The target is an Hpt domain-containing protein from Thiomicrospira.

Target sequence: MSQILDYDNLNMLKDVIGDDLKAILKSFNEITPQLIGQLAQAINQQNAPEVRHHAHTLKGSAANVGAIELPALCYELENMGQAGELKGAEAIFSQIQTSYANLASAVNDYINTEL

Starting nanobody, numbered sequentially along its chain: QVQLVESGGGLVQAGGSLRLSCAASGRIDSTHVMGWFRQAPGKERDIVAAISWGGDRTYYADSVKGRFTISRDNAKNTVYLQMNSLKPEDTAVYYCNARRILGFGLSGEQSWGQGTQVTVSS

The predicted pose of the binder on its target:
Amino acid sequence: MSQILDYDNLNMLKDVIGDDLKAILKSFNEITPQLIGQLAQAINQQNAPEVRHHAHTLKGSAANVGAIELPALCYELENMGQAGELKGAEAIFSQIQTSYANLASAVNDYINTEL
Amino acid sequence: QVQLVESGGGLVQAGGSLRLSCAASGRIDSTHVMGWFRQAPGKERDIVAAISWGGDRTYYADSVKGRFTISRDNAKNTVYLQMNSLKPEDTAVYYCNARRILGFGLSGEQSWGQGTQVTVSS
């Protein structure tokens, strides 16, 4: 349950930024599929600099909404991009896709029940 | 890039008070939330308190409500945690945190201080 989202983080944000949190979480779920698509494309093209860049961006935005699992996976992929060594990137990316699907569902549930 | 330096920790008897300070350097603006976290020995890091840029919205963990007060002084770019009625359970390393929230899309920036030890003796 808390394995996907840090609810203490979200509850703190709800109190501190109020209605802006709903917009931020909706934007996260709206934008992130496009970022994941860009990451997939960078991996398919073996473009290590773009893999690093998109993984870094996803890592940060996921951490800011309170994701627990996804930032660590993104960090692994970011490091592979930095090193220029993309062997195994598709396996990590598959885990990212699964983690985001679970995260998006949890974020949506939080929006609907708490905001 | 934001750098954070905590101060004000120390040893205090139960029932006593301490005031922690977190001096920020670099750009802090309306897209940021500032907060205090703590980590006791053998435990995970926990949120203690947070404050909006404007200072008008705050959050407190249940364990500290009524005893701790977060505040900020924008002229000094500093956030404070006034800790009253301290208990041995408050013993921890206290960390200041700055998180950029309203800059979504360019986000991913969190900054942490090195921490300041607070020890409450019984």

All structures and binding effects here are computed predictions, and none is a laboratory measurement.

Is there any binding benefit from I51M/G105L/E109T?

Result: Yes, a predicted benefit, and this becomes the working design. In CDR3, Gly105 has no steady contact, whereas leucine brushes the target's Ile24, Ser27 and Ser61. Met51 in CDR2 grazes target Val16 as isoleucine does, and Thr109 in CDR3 gives up a faint touch on target Asn64. The added hydrophobic surface at 105 may help, though the three mutations share the credit.

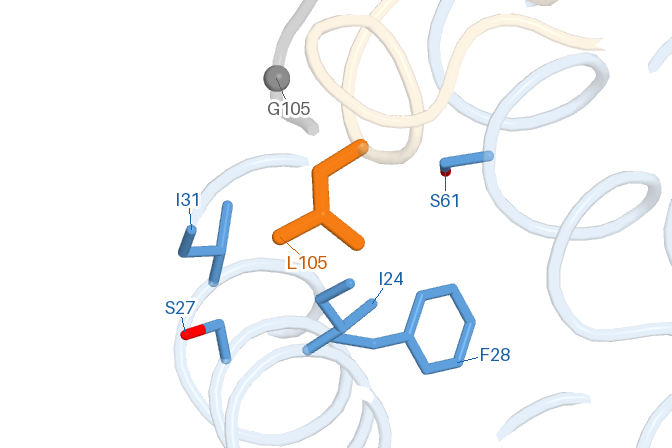
G105L near target Ile24, Ser27 and Ser61, with the old side chain gray, the new one orange and target residues blue. Throughout, dashed lines are the polar contacts of just the one model drawn; the text goes by what most predictions agree on, which may be fewer bonds.

Hypothetically, would F104R make this binder worse at binding the target or better?

Result: Neither, by prediction, so Phe104 stays. This CDR3 ring lies against the target's Ile24 and Val65, while arginine rests on Ala23. New packing by the binder's Ile47 and Leu106 may offset the lost hydrophobic contact.

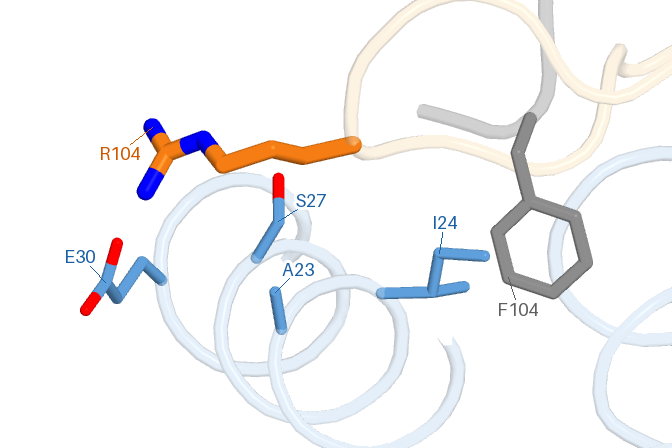
F104R near target Ala23, Ile24 and Ser27, with the old binder laid onto the new pose.

Would the T109E/Q110N variant bind better or worse than the working design?

Result: Better in the model, and both CDR3 mutations are kept. The restored Glu109 hydrogen-bonds through its backbone to target Asn64. Where Gln110 only skims target Ala63 and Asn64, the shorter asparagine nestles against Asn64 and hydrogen-bonds to it. An amide both donates and accepts hydrogen bonds, so Asn64 plausibly rewards well-placed polar partners.

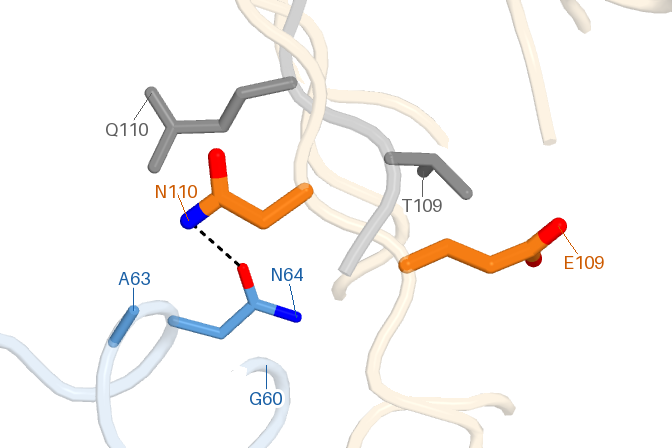
Q110N and T109E beside target Ala63 and Asn64.

Does G108S bring any binding benefit?

Result: None. It is a predicted liability and is dropped. Gly108 in CDR3 lightly touches target Thr57, Gly60, Ser61 and Asn64, and serine keeps all but Asn64. Despite gains nearby, the binder's Leu102 leaves target Ile17 and Asp20, suggesting that this version of the loop rearranges at a cost.

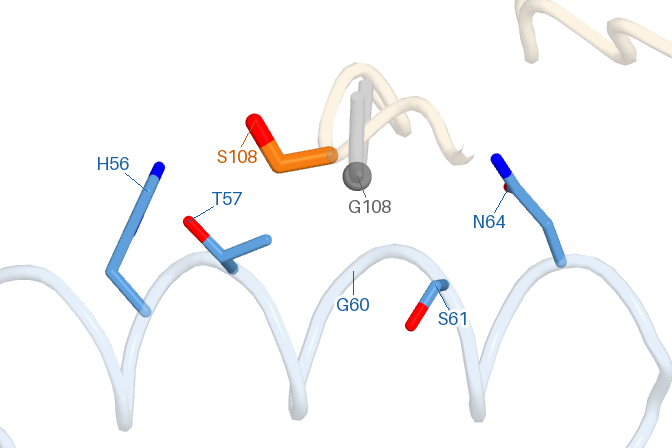
G108S facing target Thr57, Gly60, Ser61 and Asn64.

In principle, would T58D/Y59L/L102F weaken binding or strengthen it?

Result: Predicted binding is far weaker, and the variant is discarded. In CDR2, Thr58 grazes target Val16 and Tyr59 covers Met12 and Asp15, while Leu102 in CDR3 meets target Ile17 and Asp20. Losing the broad tyrosine ring could matter, but the model cannot place this variant reliably, so the cause stays open.

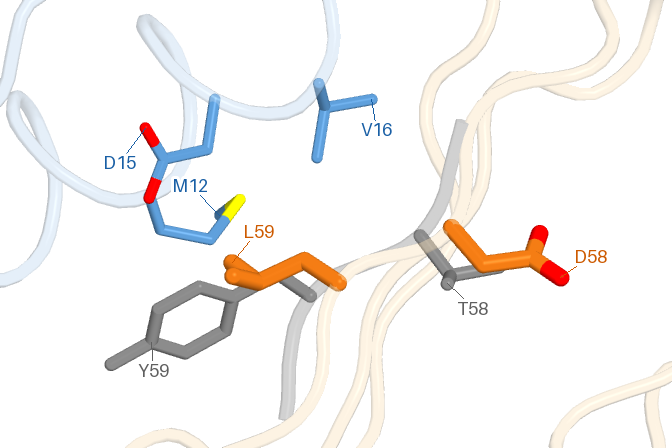
Y59L and T58D near target Met12, Asp15 and Val16.

Would F104R/S107D/G108S bind better or worse than the working design?

Result: Better, as computed, and all three CDR3 mutations carry forward. Position 104 has no steady contact before or after, and Asp107 loses serine's light touch on target Thr57. Ser108 now settles on target Ser61, and the binder's Leu105 gains packing on Ile31 and Ser61. Neither F104R nor G108S helps alone in the earlier variants, so the gain may depend on how the whole loop sits.

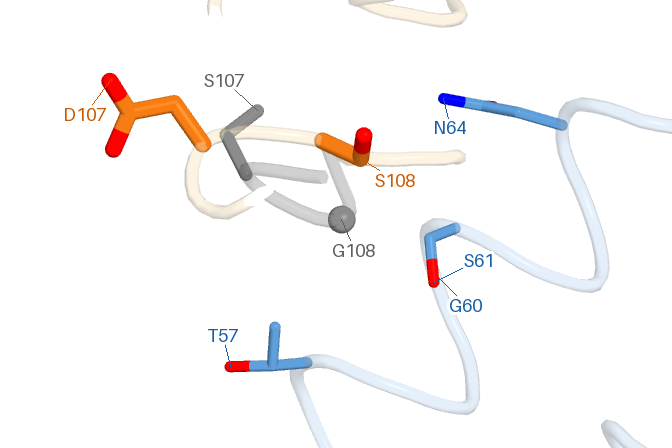
G108S and S107D near target Thr57, Gly60 and Ser61.

Any binding benefit from R99L?

Result: No benefit and no harm are predicted, and Arg99 stays. This CDR3 arginine hydrogen-bonds to target Asn9 and the backbone of Asn64, whereas leucine simply leans on Asn64. The pose shifts, and fresh contacts with target Asp8, Asn11 and Ile17 may compensate.

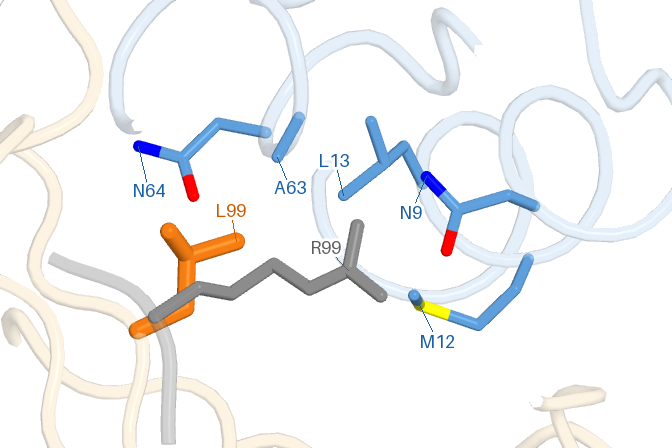
R99L near target Asn9 and Asn64.

Would H32Y, hypothetically, make binding worse or better?

Result: Neither in the model, so His32 remains. Neither ring at this CDR1 position makes steady contact with the target, which fits the unchanged outcome.

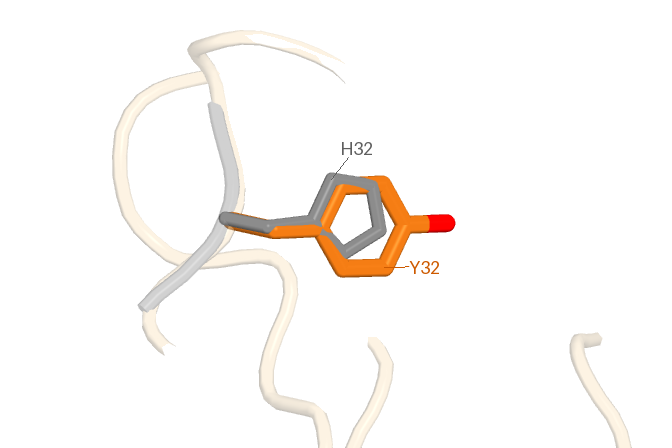
H32Y, with no target residue close enough to draw.

How would V33R/L105F/L106I bind compared with the working design?

Result: Worse, by prediction, and it is set aside. In CDR1, Arg33 keeps valine's contact with target Val16 and adds a hydrogen bond to its backbone. In CDR3, Phe105 holds target Ile31 but trades Phe28 and Ser61 for Ser27, while the previously loose position 106 moves onto Leu13, Ile24 and Asn64. The binder's Ile101 loses Leu13 and Ile24, so the new contacts may displace better ones.

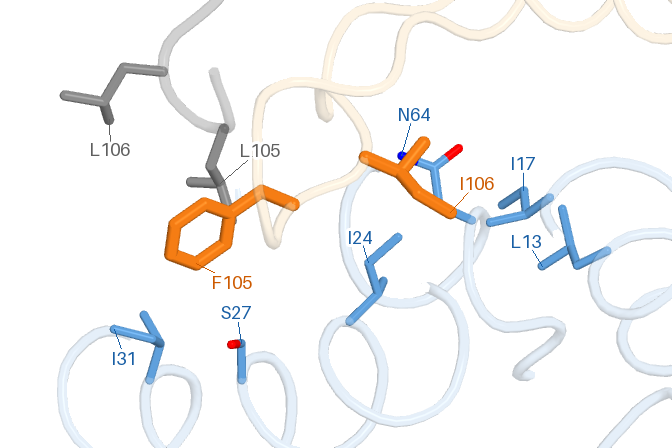
L105F and L106I near target Leu13, Ile24, Ser27 and Ile31, with the old binder laid onto the new pose.

Is any binding benefit expected from S52H?

Result: Yes, a predicted benefit, and His52 joins the working design. Serine and histidine at this CDR2 position both only graze target Val16, so the contacts do not explain the gain.

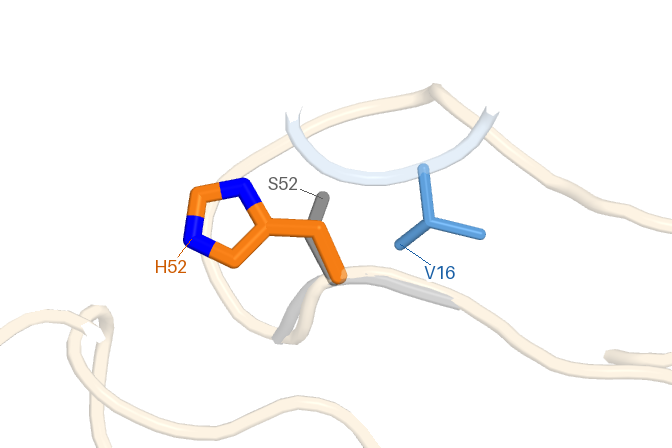
S52H beside target Val16.

In theory, would L105I/N110E make this a worse binder or a better one?

Result: Much worse, as modelled, so neither CDR3 mutation is kept. Ile105 retains leucine's contacts with target Phe28, Ile31 and Ser61. Glu110 still touches target Ala63 but loses the hydrogen bond to Asn64, and the backbone bond from the binder's Glu109 goes too. A carboxylate cannot donate hydrogen bonds as an amide can, making N110E the likelier culprit, though it is not tested alone.

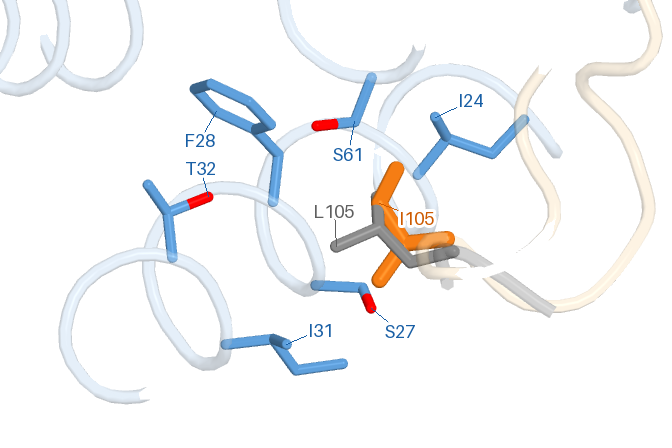
L105I among target Phe28, Ile31 and Ser61.

Would the M34I/R99L/L105G variant bind better or worse than the working design?

Result: Far worse in the prediction, and it is dropped. Position 34 in CDR1 stays out of contact, and Leu99 forfeits the hydrogen bonds to target Asn9 and Asn64 as the pose shifts. Gly105 has no side chain to reach target Phe28, Ile31 and Ser61. Since R99L alone is neutral earlier, suspicion falls on that lost packing, although Met34 may matter for the fold.

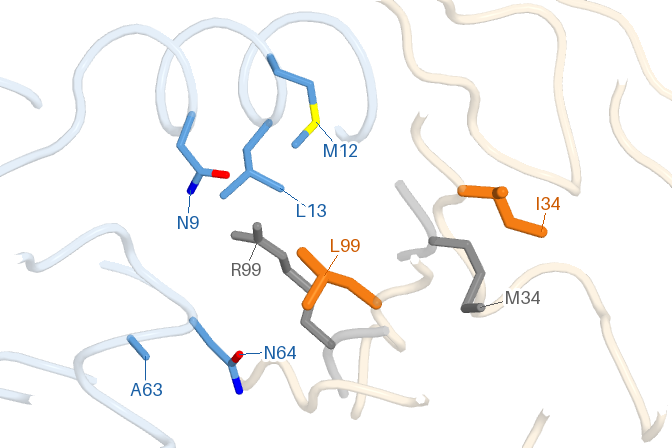
R99L and M34I, with target Asn9, Leu13 and Asn64.

Does V33I/L106F/S108N offer any binding benefit?

Result: None. It is a large predicted liability and goes no further. Ile33 keeps target Val16 but swaps Leu13 for Ile17, and Asn108 moves from target Ser61 to Thr57. Phe106 takes up target Leu13, Ile24 and Asn64, while the binder's Ile101 loses Leu13 and Asn64. As with L106I, position 106 seems to compete with Ile101 for the same surface.

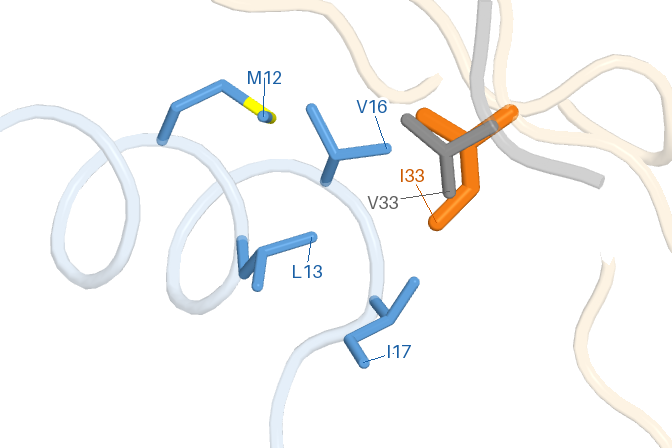
V33I near target Leu13, Val16 and Ile17.

Hypothetically, would R57H hurt binding or help it?

Result: It hurts badly in the model, so Arg57 stays. Both side chains at this CDR2 position rest on target Val16, but only arginine hydrogen-bonds to the backbone of Ile17. Histidine is probably too short, and it also gives up a positive charge near target Asp15 and Asp19.

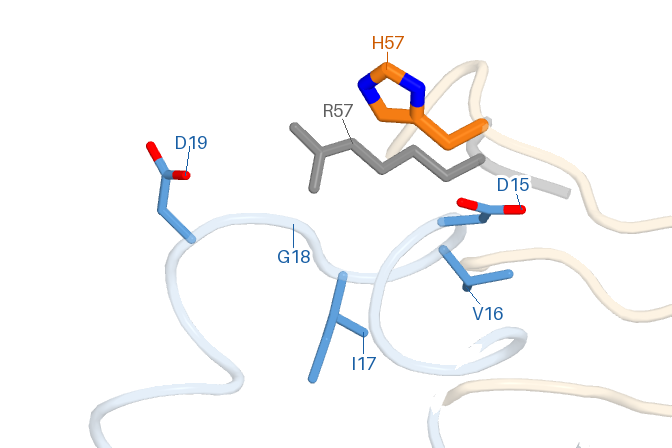
R57H near target Asp15, Val16, Ile17 and Asp19.

Would R100S/L102F/S108N bind better or worse than the working design?

Result: Far worse, as computed, and these CDR3 mutations are discarded. Phe102 keeps leucine's contacts with target Ile17, Asp20 and Ile24, but Ser100 loses the backbone hydrogen bond to target Asn64. Asn108 slides from Ser61 to Asn64, and the binder's Leu105 also leaves Ser61. The loop appears to be unseated, with no single mutation clearly responsible.

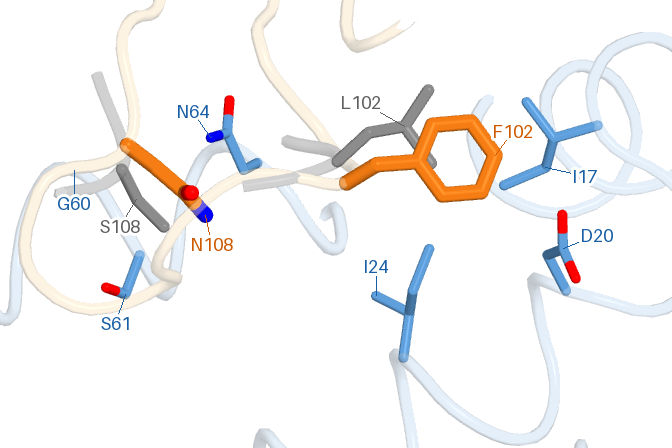
L102F and S108N near target Ile17, Asp20, Ile24, Ser61 and Asn64.

Is there a binding benefit from Y59L/I101L/S108K?

Result: None. The predicted loss is large, and the working design stands. The mutations replace Tyr59 on target Met12 and Asp15, Ile101 on Leu13, Ile24 and Asn64, and little Ser108 on Ser61. No dependable pose emerges, so the new contacts are unknown. Both variants containing Y59L end this way, which hints that the ring matters.

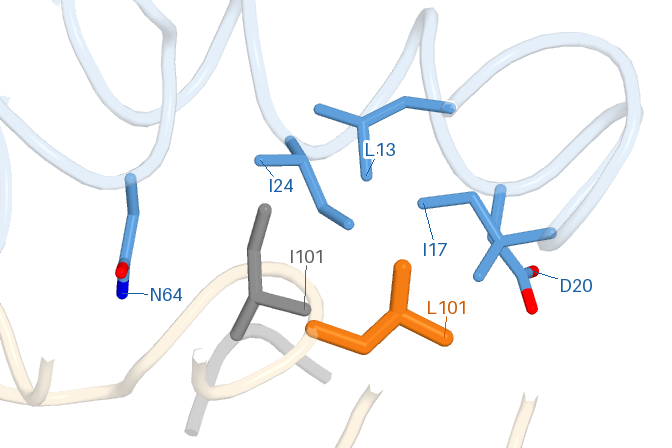
I101L near target Leu13, Ile24 and Asn64, with the variant laid onto the earlier design's pose.

In principle, would T58Y/R99A/R100Y make binding worse or better?

Result: Much worse, by prediction, and it is dropped. Thr58 only brushes target Asp15 and Val16, but Arg99 and the backbone of Arg100 both hydrogen-bond to target Asn64. Changing them together may disrupt the start of CDR3, though the pose is too uncertain to tell.

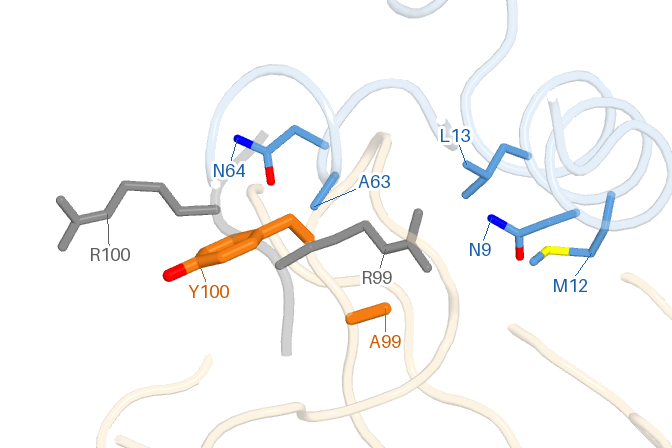
R99A and R100Y near target Asn9 and Asn64.

Would the I101S/S108M variant bind better or worse than the working design?

Result: Far worse in the model, so neither CDR3 mutation is kept. Ser101 merely grazes target Ile24, giving up isoleucine's hold on Leu13 and Asn64, and Met108 leaves target Ser61 to skim Gly60. The binder's Arg99 and Arg100 also lose their hydrogen bonds to Asn64. A small polar residue probably fits the hydrophobic site at 101 poorly, and methionine may be too long for 108.

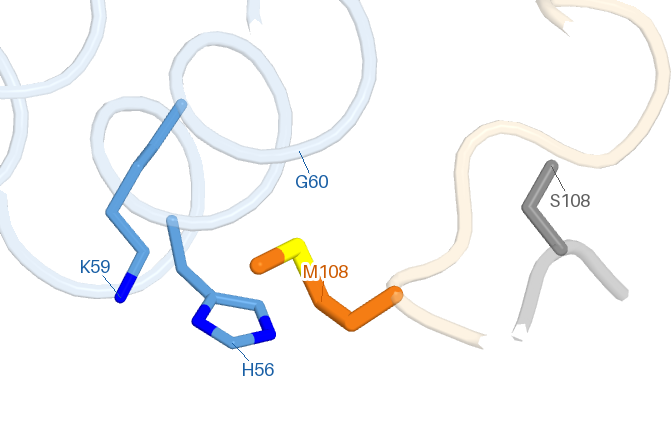
S108M near target His56, Lys59 and Gly60, with the old binder laid onto the new pose.

Any binding benefit from R100F/L106M?

Result: None. It is a large predicted liability and is discarded. Before these CDR3 mutations, Arg100 bonds to target Asn64 through its backbone and Leu106 lightly touches target Ile31 and Thr57. The variant cannot be placed with confidence, so contacts cannot explain the loss.

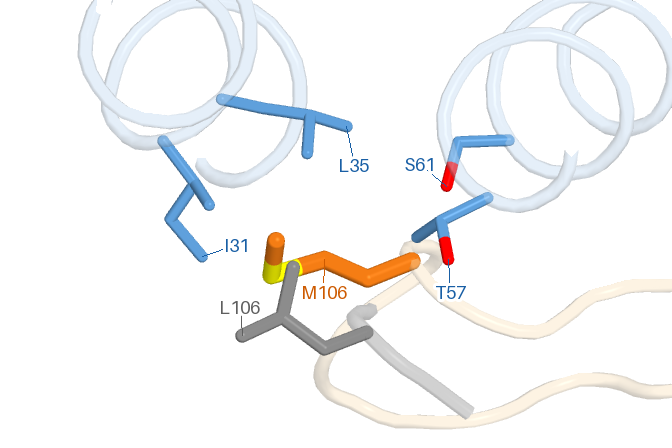
L106M near target Ile31 and Thr57.

The best design overall is the one that gains S52H. It carries I51M/S52H/F104R/G105L/S107D/G108S/Q110N, has a confidently modelled interface, and is predicted to bind far better than the starting nanobody.

Final sequence: QVQLVESGGGLVQAGGSLRLSCAASGRIDSTHVMGWFRQAPGKERDIVAAMHWGGDRTYYADSVKGRFTISRDNAKNTVYLQMNSLKPEDTAVYYCNARRILGRLLDSENSWGQGTQVTVSS

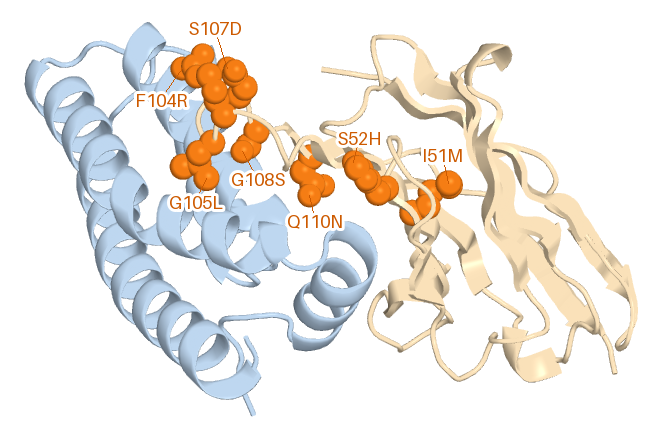
The final complex, with the target pale blue, the binder pale orange and side chains that differ from the start as orange spheres.

For this target, the predictions favor hydrophobic packing across its helices. The binder's Val33, Ile47, Ala50 and Tyr59 together cover target Met12, Leu13 and Val16. In CDR3, aliphatic side chains do the work: Ile101 on target Leu13 and Ile24, Leu102 on Ile17 and Ile24, and Leu105 on Phe28 and Ile31.

They also favor specific polar partners. Arg57 offers a long donor to the target's Ile17 backbone, the clearest requirement shown by a single mutation. Target Asn64 gathers hydrogen bonds from the binder's Asn110, Arg99 and the backbones of Arg100 and Glu109, although leucine is tolerated at 99. Small Ser108 suits target Ser61 in the final loop, and His52 helps for reasons that remain unclear.

The predictions discourage shortening Arg57 to histidine. More tentatively, since these mutations come in groups, they argue against removing the Tyr59 ring, replacing Arg100, shrinking 101 or 105, enlarging 108, putting an acid at 110, or letting 106 crowd out Ile101.